Minibinder mutants against a Paraglaciecola acyl-CoA synthetase

Target sequence (possibly a single domain of the acyl-CoA synthetase): MTEFVHHAEILAVDKQQNSLDLQLLVPENLYYFQGHFPAAPVLPGVVLTHWVFEYITQYFGKSALEFQGLSALKFQIIIRPGYLLNLKLTQVNETKYSFSFSSAHGQHASGKVLFE

Starting binder, 66 residues: QELSEEELRYYAMEQMVGEEAFKALMEELSGESPESKATLKFLETFKEMVENNEDVDFDFYEEEEQ

Co-folded model of the target and the binder:
Amino acid sequence: MTEFVHHAEILAVDKQQNSLDLQLLVPENLYYFQGHFPAAPVLPGVVLTHWVFEYITQYFGKSALEFQGLSALKFQIIIRPGYLLNLKLTQVNETKYSFSFSSAHGQHASGKVLFE
Amino acid sequence: QELSEEELRYYAMEQMVGEEAFKALMEELSGESPESKATLKFLETFKEMVENNEDVDFDFYEEEEQ
């Protein structure tokens, strides 16, 4: 039986008043890599963005119930198993959070998450 | 064996916005809790943005060599 995980491994956390920097390892046994072709596993953008939503509630104390929407989503270089990601999360104001994922491979994704 | 940019773009779209990813996340919901309802709203919001091509940009390109 293969054991799968549902989240990236958090290797480092740097939380400031209005920002969060996370270093994440994308594990080879991530559940969401199961799919059509073993030669081309890709981290789904909806999964990646949902992680950001969860990190905002965890690190900035927002309630999940205050979620209002998403905007300005951009998905660029695909993310593969084993990638080491840097997530920059910034509280732009009381209701808006901006996120950006990057790695040694370049820019992967960015967007905004809106709360009440 | 290296995949072409077009093949990578195809697989990225299929996995990123495909029914399997949404189904997997929907199956992780714990029923009627407020948190599950918030997660459902998140998933529906994401799906609508992608399906309507509203405020989402897919610009996949080859990774840079290190």

The site combined a largely hydrophobic surface (target V46, F53, F67, L70, L73 and F75) with an exposed strand edge at L73 to F75 and a flank bearing H6, Y32 and H36. The binder laid helices 1 to 3 across it and paired its own strand with that edge. All structures and binding effects here are computed estimates that experiments would have to confirm. Each mutant was built on the baseline, the best design up to that point.

1. F42M had a positive predicted binding outlook. In binder helix 3, methionine kept the phenylalanine's contacts with target H50, F53, F67 and L70 but gave up T49, while binder L25 and L43 gained contact with H50. The slimmer, flexible side chain may have let its neighbors settle around that histidine. This mutant became the baseline.

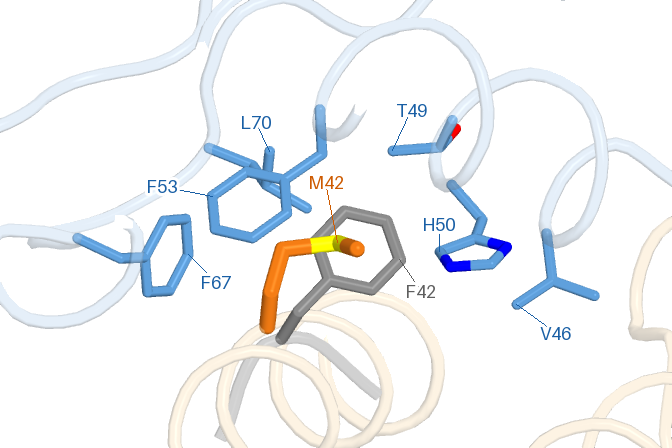
F42M near target H50, F53, F67 and L70, with the old side chain in gray, the new one in orange and target residues in blue. Each close-up shows one of several predicted models, with close polar atoms joined by dashes; only those that persist from model to model count as bonds in the text.

2. The E20A, E28L and K41I substitutions sharply reduced predicted affinity, and no reliable pose emerged. Binder E20 (helix 2) and K41 (helix 3) had only grazed the target, whereas E28 (helix 2) had hydrogen-bonded to target H6 and Y32. Leucine cannot make those bonds, so E28L was the likeliest cause, though it was not tested alone.

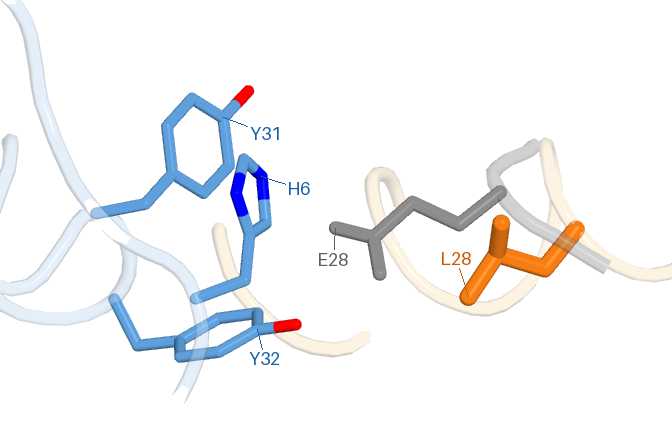
E28L with target H6, Y31 and Y32.

3. Introduced into binder helix 1, L8R was a neutral change for predicted binding. Neither leucine nor arginine held a stable contact with the target, which probably explains why adding a charge mattered so little. The baseline was kept.

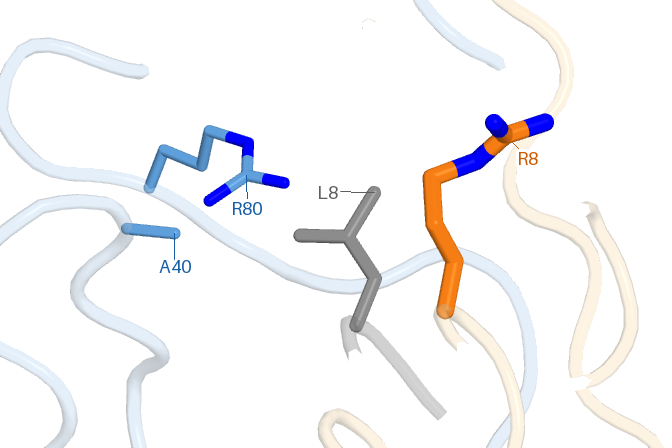
L8R with target A40 and R80.

4. Under L25I, M42L and D59P, the interface was predicted to weaken. Binder I25 (helix 2) and L42 (helix 3) reached the same target residues as their predecessors. In the binder strand, however, P59 touched target Q76 and lost the backbone hydrogen bond that D59 had made with F75. Proline has no amide hydrogen and suits strand pairing poorly, making it the leading suspect of the three.

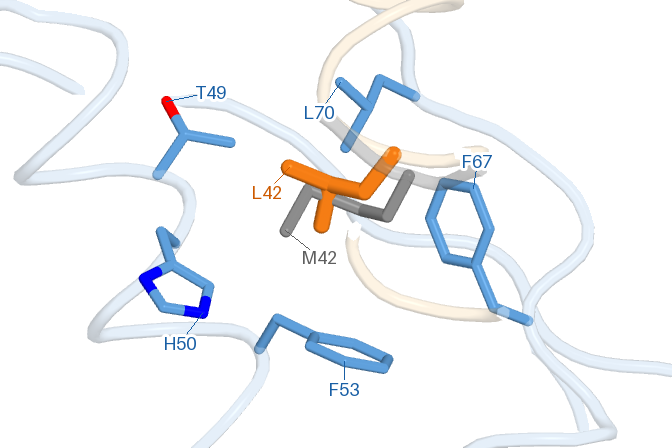
M42L with target T49, H50, F53, F67 and L70.

5. Modelling of M16I, K41E and M42F indicated impaired binding. Binder I16 (helix 1) stayed against target F75 and gained backbone hydrogen bonds to G45 and V46, while E41, like the lysine, only brushed F67. Restoring binder F42 recovered target T49 but cost binder L25 and L43 their contacts with H50. This mirrored mutant 1, suggesting that the reversion contributed.

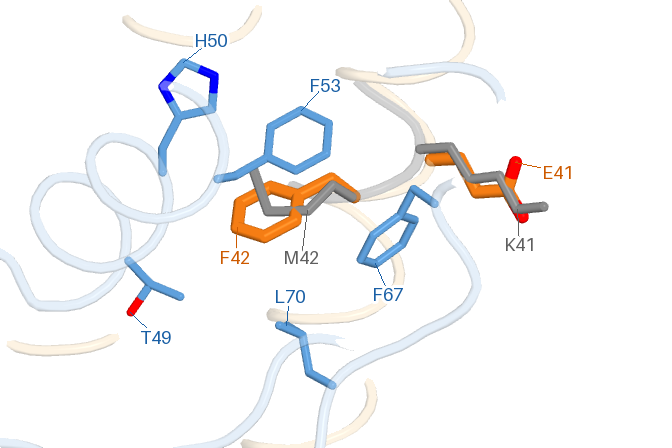
M42F and K41E with target T49, H50, F53, F67 and L70.

6. The M16I, L29R and A38E mutant was expected to bind far less tightly than the baseline. Binder I16 kept target F75 and added a backbone bond to V46. Binder R29 (helix 2), replacing a leucine that skimmed target H50, hydrogen-bonded to it and formed a salt bridge with E54. Binder E38 (helix 3) lay against target A64 and L65, as alanine had. A carboxylate beside those nonpolar residues may have cost more than the new bonds returned.

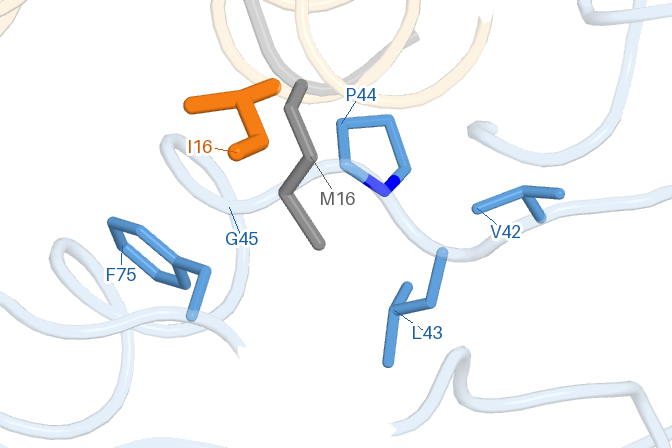
M16I with target V42, L43, P44, G45 and F75.

7. For G18V, the computed binding outlook was negative. Glycine, in the loop between binder helices 1 and 2, had lightly touched target V46, and valine added only a faint contact with P44. The contacts did not explain the loss, but a branched residue may have strained a turn that glycine makes easily.

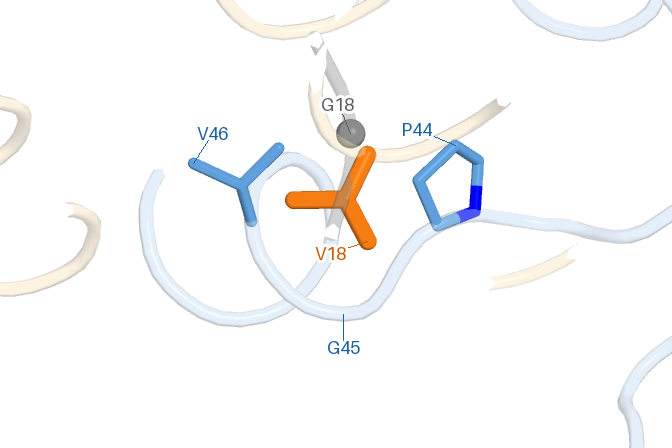
G18V with target P44, G45 and V46.

8. The M16A, K41R and D57E substitutions were neutral for predicted affinity. Binder A16 lost the methionine's contact with target F75 but gained a backbone bond to V46, and R41 hydrogen-bonded to the F67 backbone. In the binder strand, E57 preserved the aspartate's pairing with target L73 and F75 and its contact with K74. Gains and losses may have cancelled, and none of the three was carried forward.

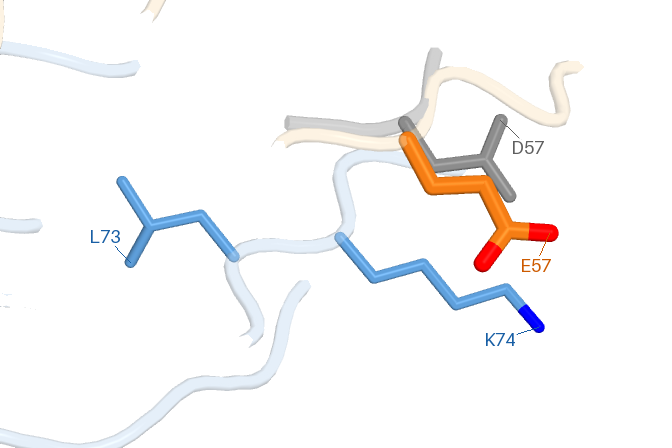
D57E with target L73 and K74.

9. Introduced together, A21M, F58W and E63S were a setback for predicted binding. In binder helix 2, M21 traded the alanine's contact with target P44 for Y32 and H36. In the strand, W58 stayed against target F75, and in helix 4, S63 lost the glutamate's slight contacts with target I77 and H105. Extra bulk at 21 or 58 may have disturbed the fit, but the effects could not be separated.

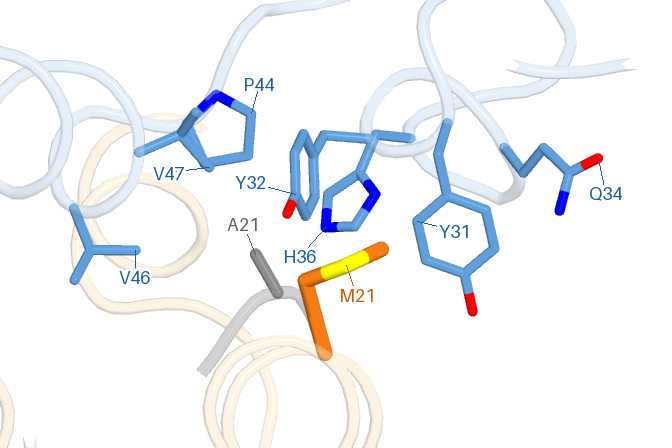
A21M with target Y32, H36, P44 and nearby residues.

10. Under E20F, K41R and D57E, the modelled interface became neither stronger nor weaker. Binder F20 settled against target Y31 and Q34, where glutamate had only skirted Q34 to H36, and R41 remained marginal at F67. Binder E57 kept its strand pairing and this time formed a salt bridge with target K74. The added contacts brought no net gain, so the baseline stood.

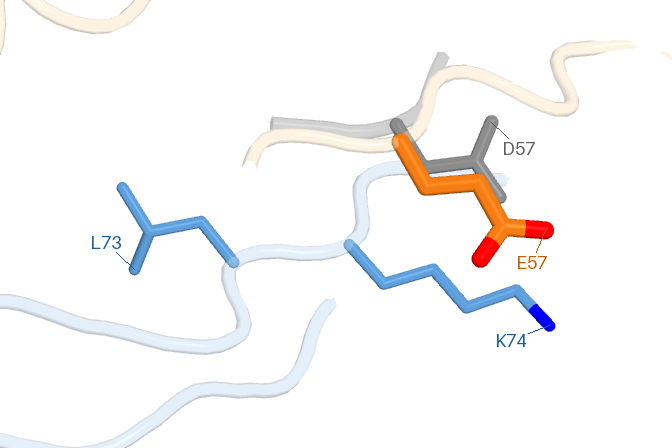
D57E beside target L73 and K74.

11. Modelling of Q15E, F58L and D59Q indicated unaltered binding. In binder helix 1, E15 gave up the glutamine's contact with target V42 and only brushed G35 to F37 and P44. Binder L58 still met target F75, and Q59 kept the backbone bond to it. The strand apparently tolerated new side chains that left its pairing intact. The baseline was unchanged.

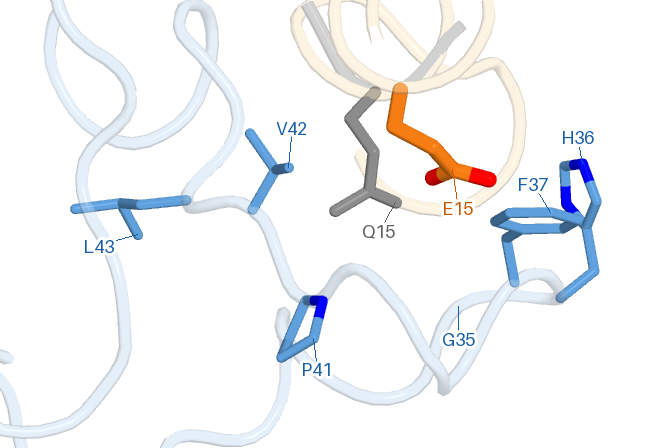
Q15E with target H36, F37, V42 and nearby residues.

12. The L25A, A38S and E63D mutant was expected to bind much less tightly than the baseline. Binder L25 had lain among target Y32, V46, V47 and H50, and alanine held none of them. Binder S38 hydrogen-bonded to the target A64 backbone but lost L65, while D63 had no lasting contact. Binder E28 also lost its bond to target Y32. Emptying the hydrophobic space at 25 was the most plausible cause, though not an isolated one.

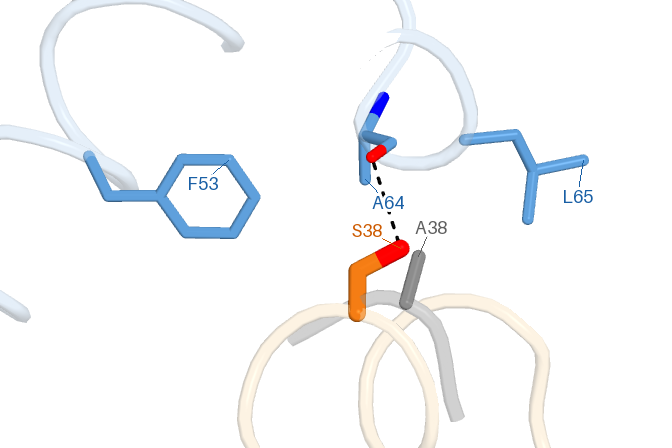
A38S with target F53, A64 and L65.

13. K41R alone had a neutral predicted binding outlook. Binder K41 had grazed target F67, and arginine grazed both L65 and F67. Exchanging one long, positive side chain for another at the rim of the site evidently changed little, and the mutation was not kept.

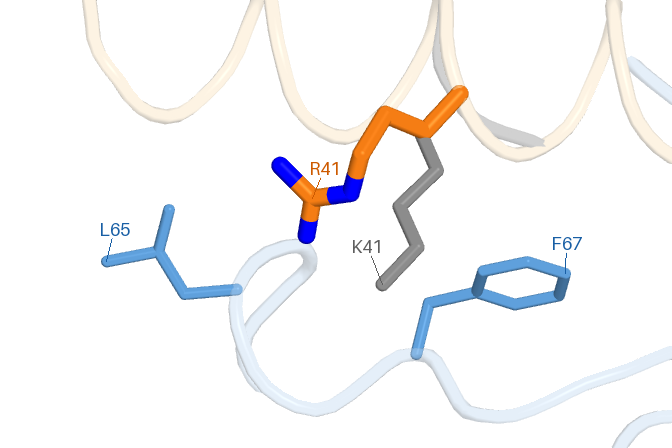
K41R with target L65 and F67.

14. The Q15I, K41E and E63L substitutions enhanced predicted affinity. Binder I15 moved from the glutamine's partner, target V42, to F37 and gained a backbone bond with G45. Binder E41 still only brushed target F67, and L63 made no stable contact. Isoleucine against an aromatic ring was the most visible explanation, but the credit belonged to the set, and all three entered the baseline.

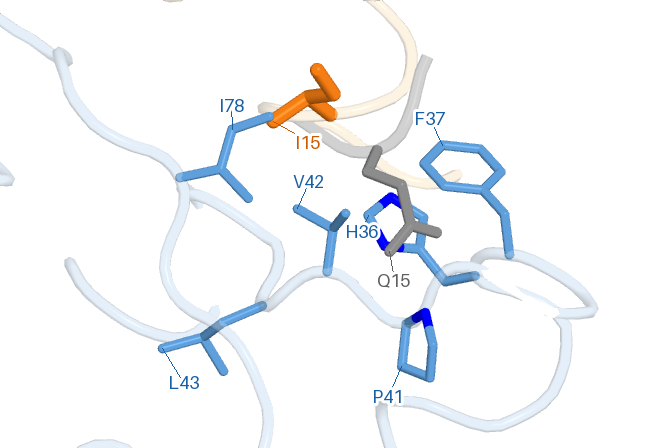
Q15I with target H36, F37, V42 and nearby residues.

15. Introduced together, E35D, L43I and E65Q were a major setback for predicted binding, leaving no dependable pose. In binder helix 3, E35 had lightly touched target A64 and L65, and L43 had rested against H50. Binder E65 (helix 4) had no stable partner. Isoleucine's branching near the backbone may have unsettled the helix or its fit at H50, but without a pose the cause stayed unclear.

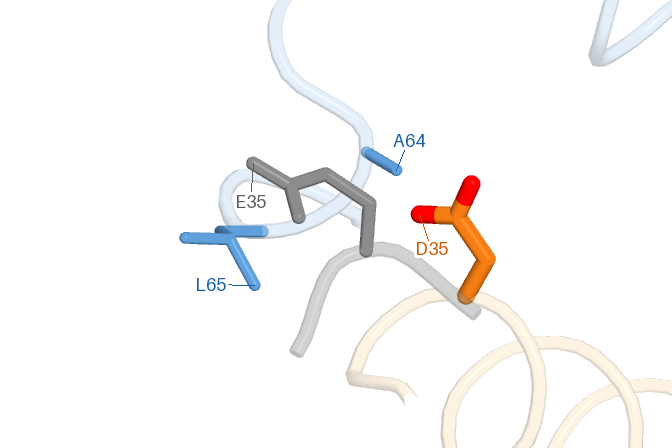
E35D, laid onto the earlier design's pose, with target A64 and L65.

16. Under A21I, F60M and E65D, the interface was predicted to become much weaker. Binder I21 kept target Y32 and P44 and added H36. In the loop after the binder strand, F60 had contacted target F75 and I78, whereas methionine only skimmed I78. Binder D65 remained out of steady contact. Binder I15 also lost its bond to target G45, and L25 lost V47. Crowding at 21, loss of the ring at 60, or both could have been responsible.

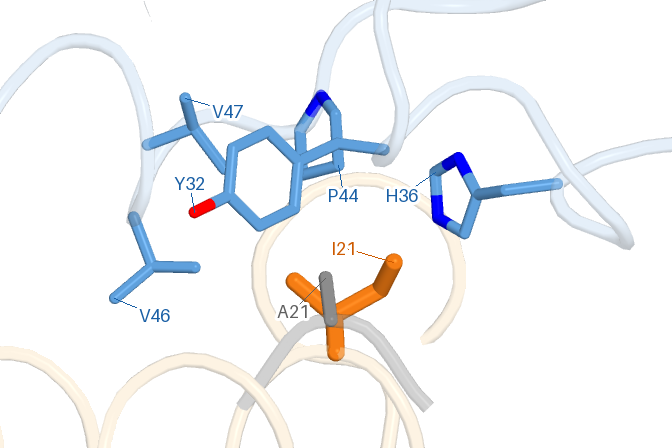
A21I with target Y32, H36, P44, V46 and V47.

17. Modelling of M16Q, L29A and D57E indicated improved binding. Binder Q16 kept the methionine's backbone bonds to target G45 and V46 and its contacts with G45 and F75, and its side chain added a hydrogen bond to the G45 backbone. Binder A29 shed a marginal contact with target H50, and E57 formed a salt bridge with K74. Binder E20 and A21 gained bonds to target H36, while E14 lost one and I15 lost its bond to G45. The salt bridge had also appeared in neutral mutant 10, so the glutamine may have mattered more, though neither was isolated. All three were kept.

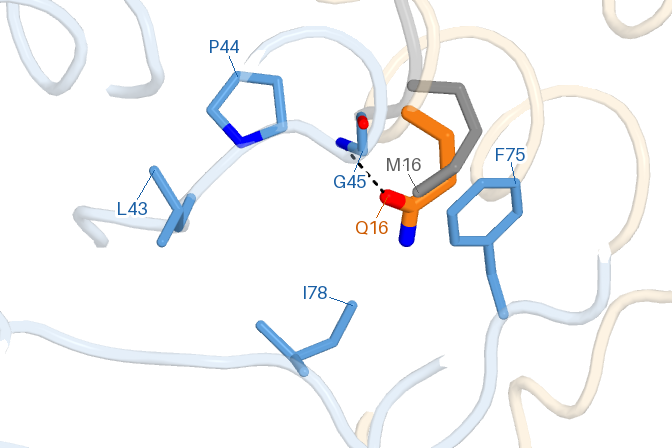
M16Q with target L43, P44, G45, F75 and I78.

Mutant 17 was the best design overall, with a confidently modelled interface and far better predicted binding than the start. It carried Q15I, M16Q, L29A, K41E, F42M, D57E and E63L.

Final sequence: QELSEEELRYYAMEIQVGEEAFKALMEEASGESPESKATLEMLETFKEMVENNEDVEFDFYELEEQ

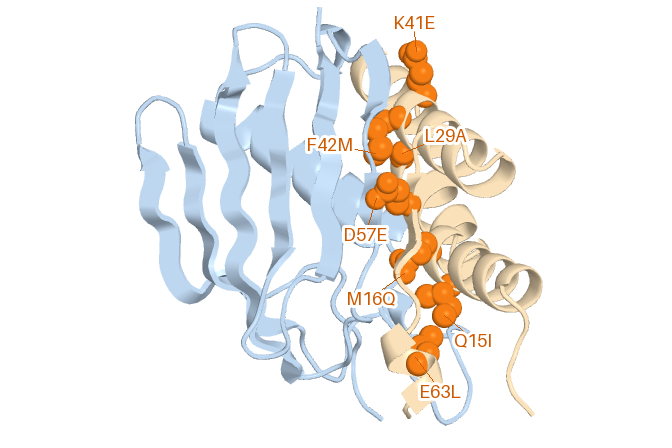
The final complex, with the target in pale blue, the binder in pale orange and side chains that differ from the start as orange spheres.

For this target, the predictions favored a hydrophobic center with well-placed polar partners around it. The center comprised binder L25 against target Y32, V46 and V47, methionine rather than phenylalanine at binder 42 against H50, F53 and F67, and binder L43 at H50. Binder F46 and M49 covered target L70 and L73 but were never varied. Binder 55 to 59 needed a backbone able to pair with target L73 to F75, with glutamate at 57 able to reach K74. On the flank, the best design placed isoleucine at binder 15 against target F37, glutamine at 16 by G45, and glutamate at 28 by H6 and Y32.

The predictions also favored keeping binder G18, small alanines at 21 and 38, and F60, while positions 8 and 41 appeared more forgiving. They argued against proline in the strand, a shortened side chain at 25 and loss of the polar group at 28. Apart from the results at 8, 18, 41 and 42, these preferences were inferred from contacts and combined mutations.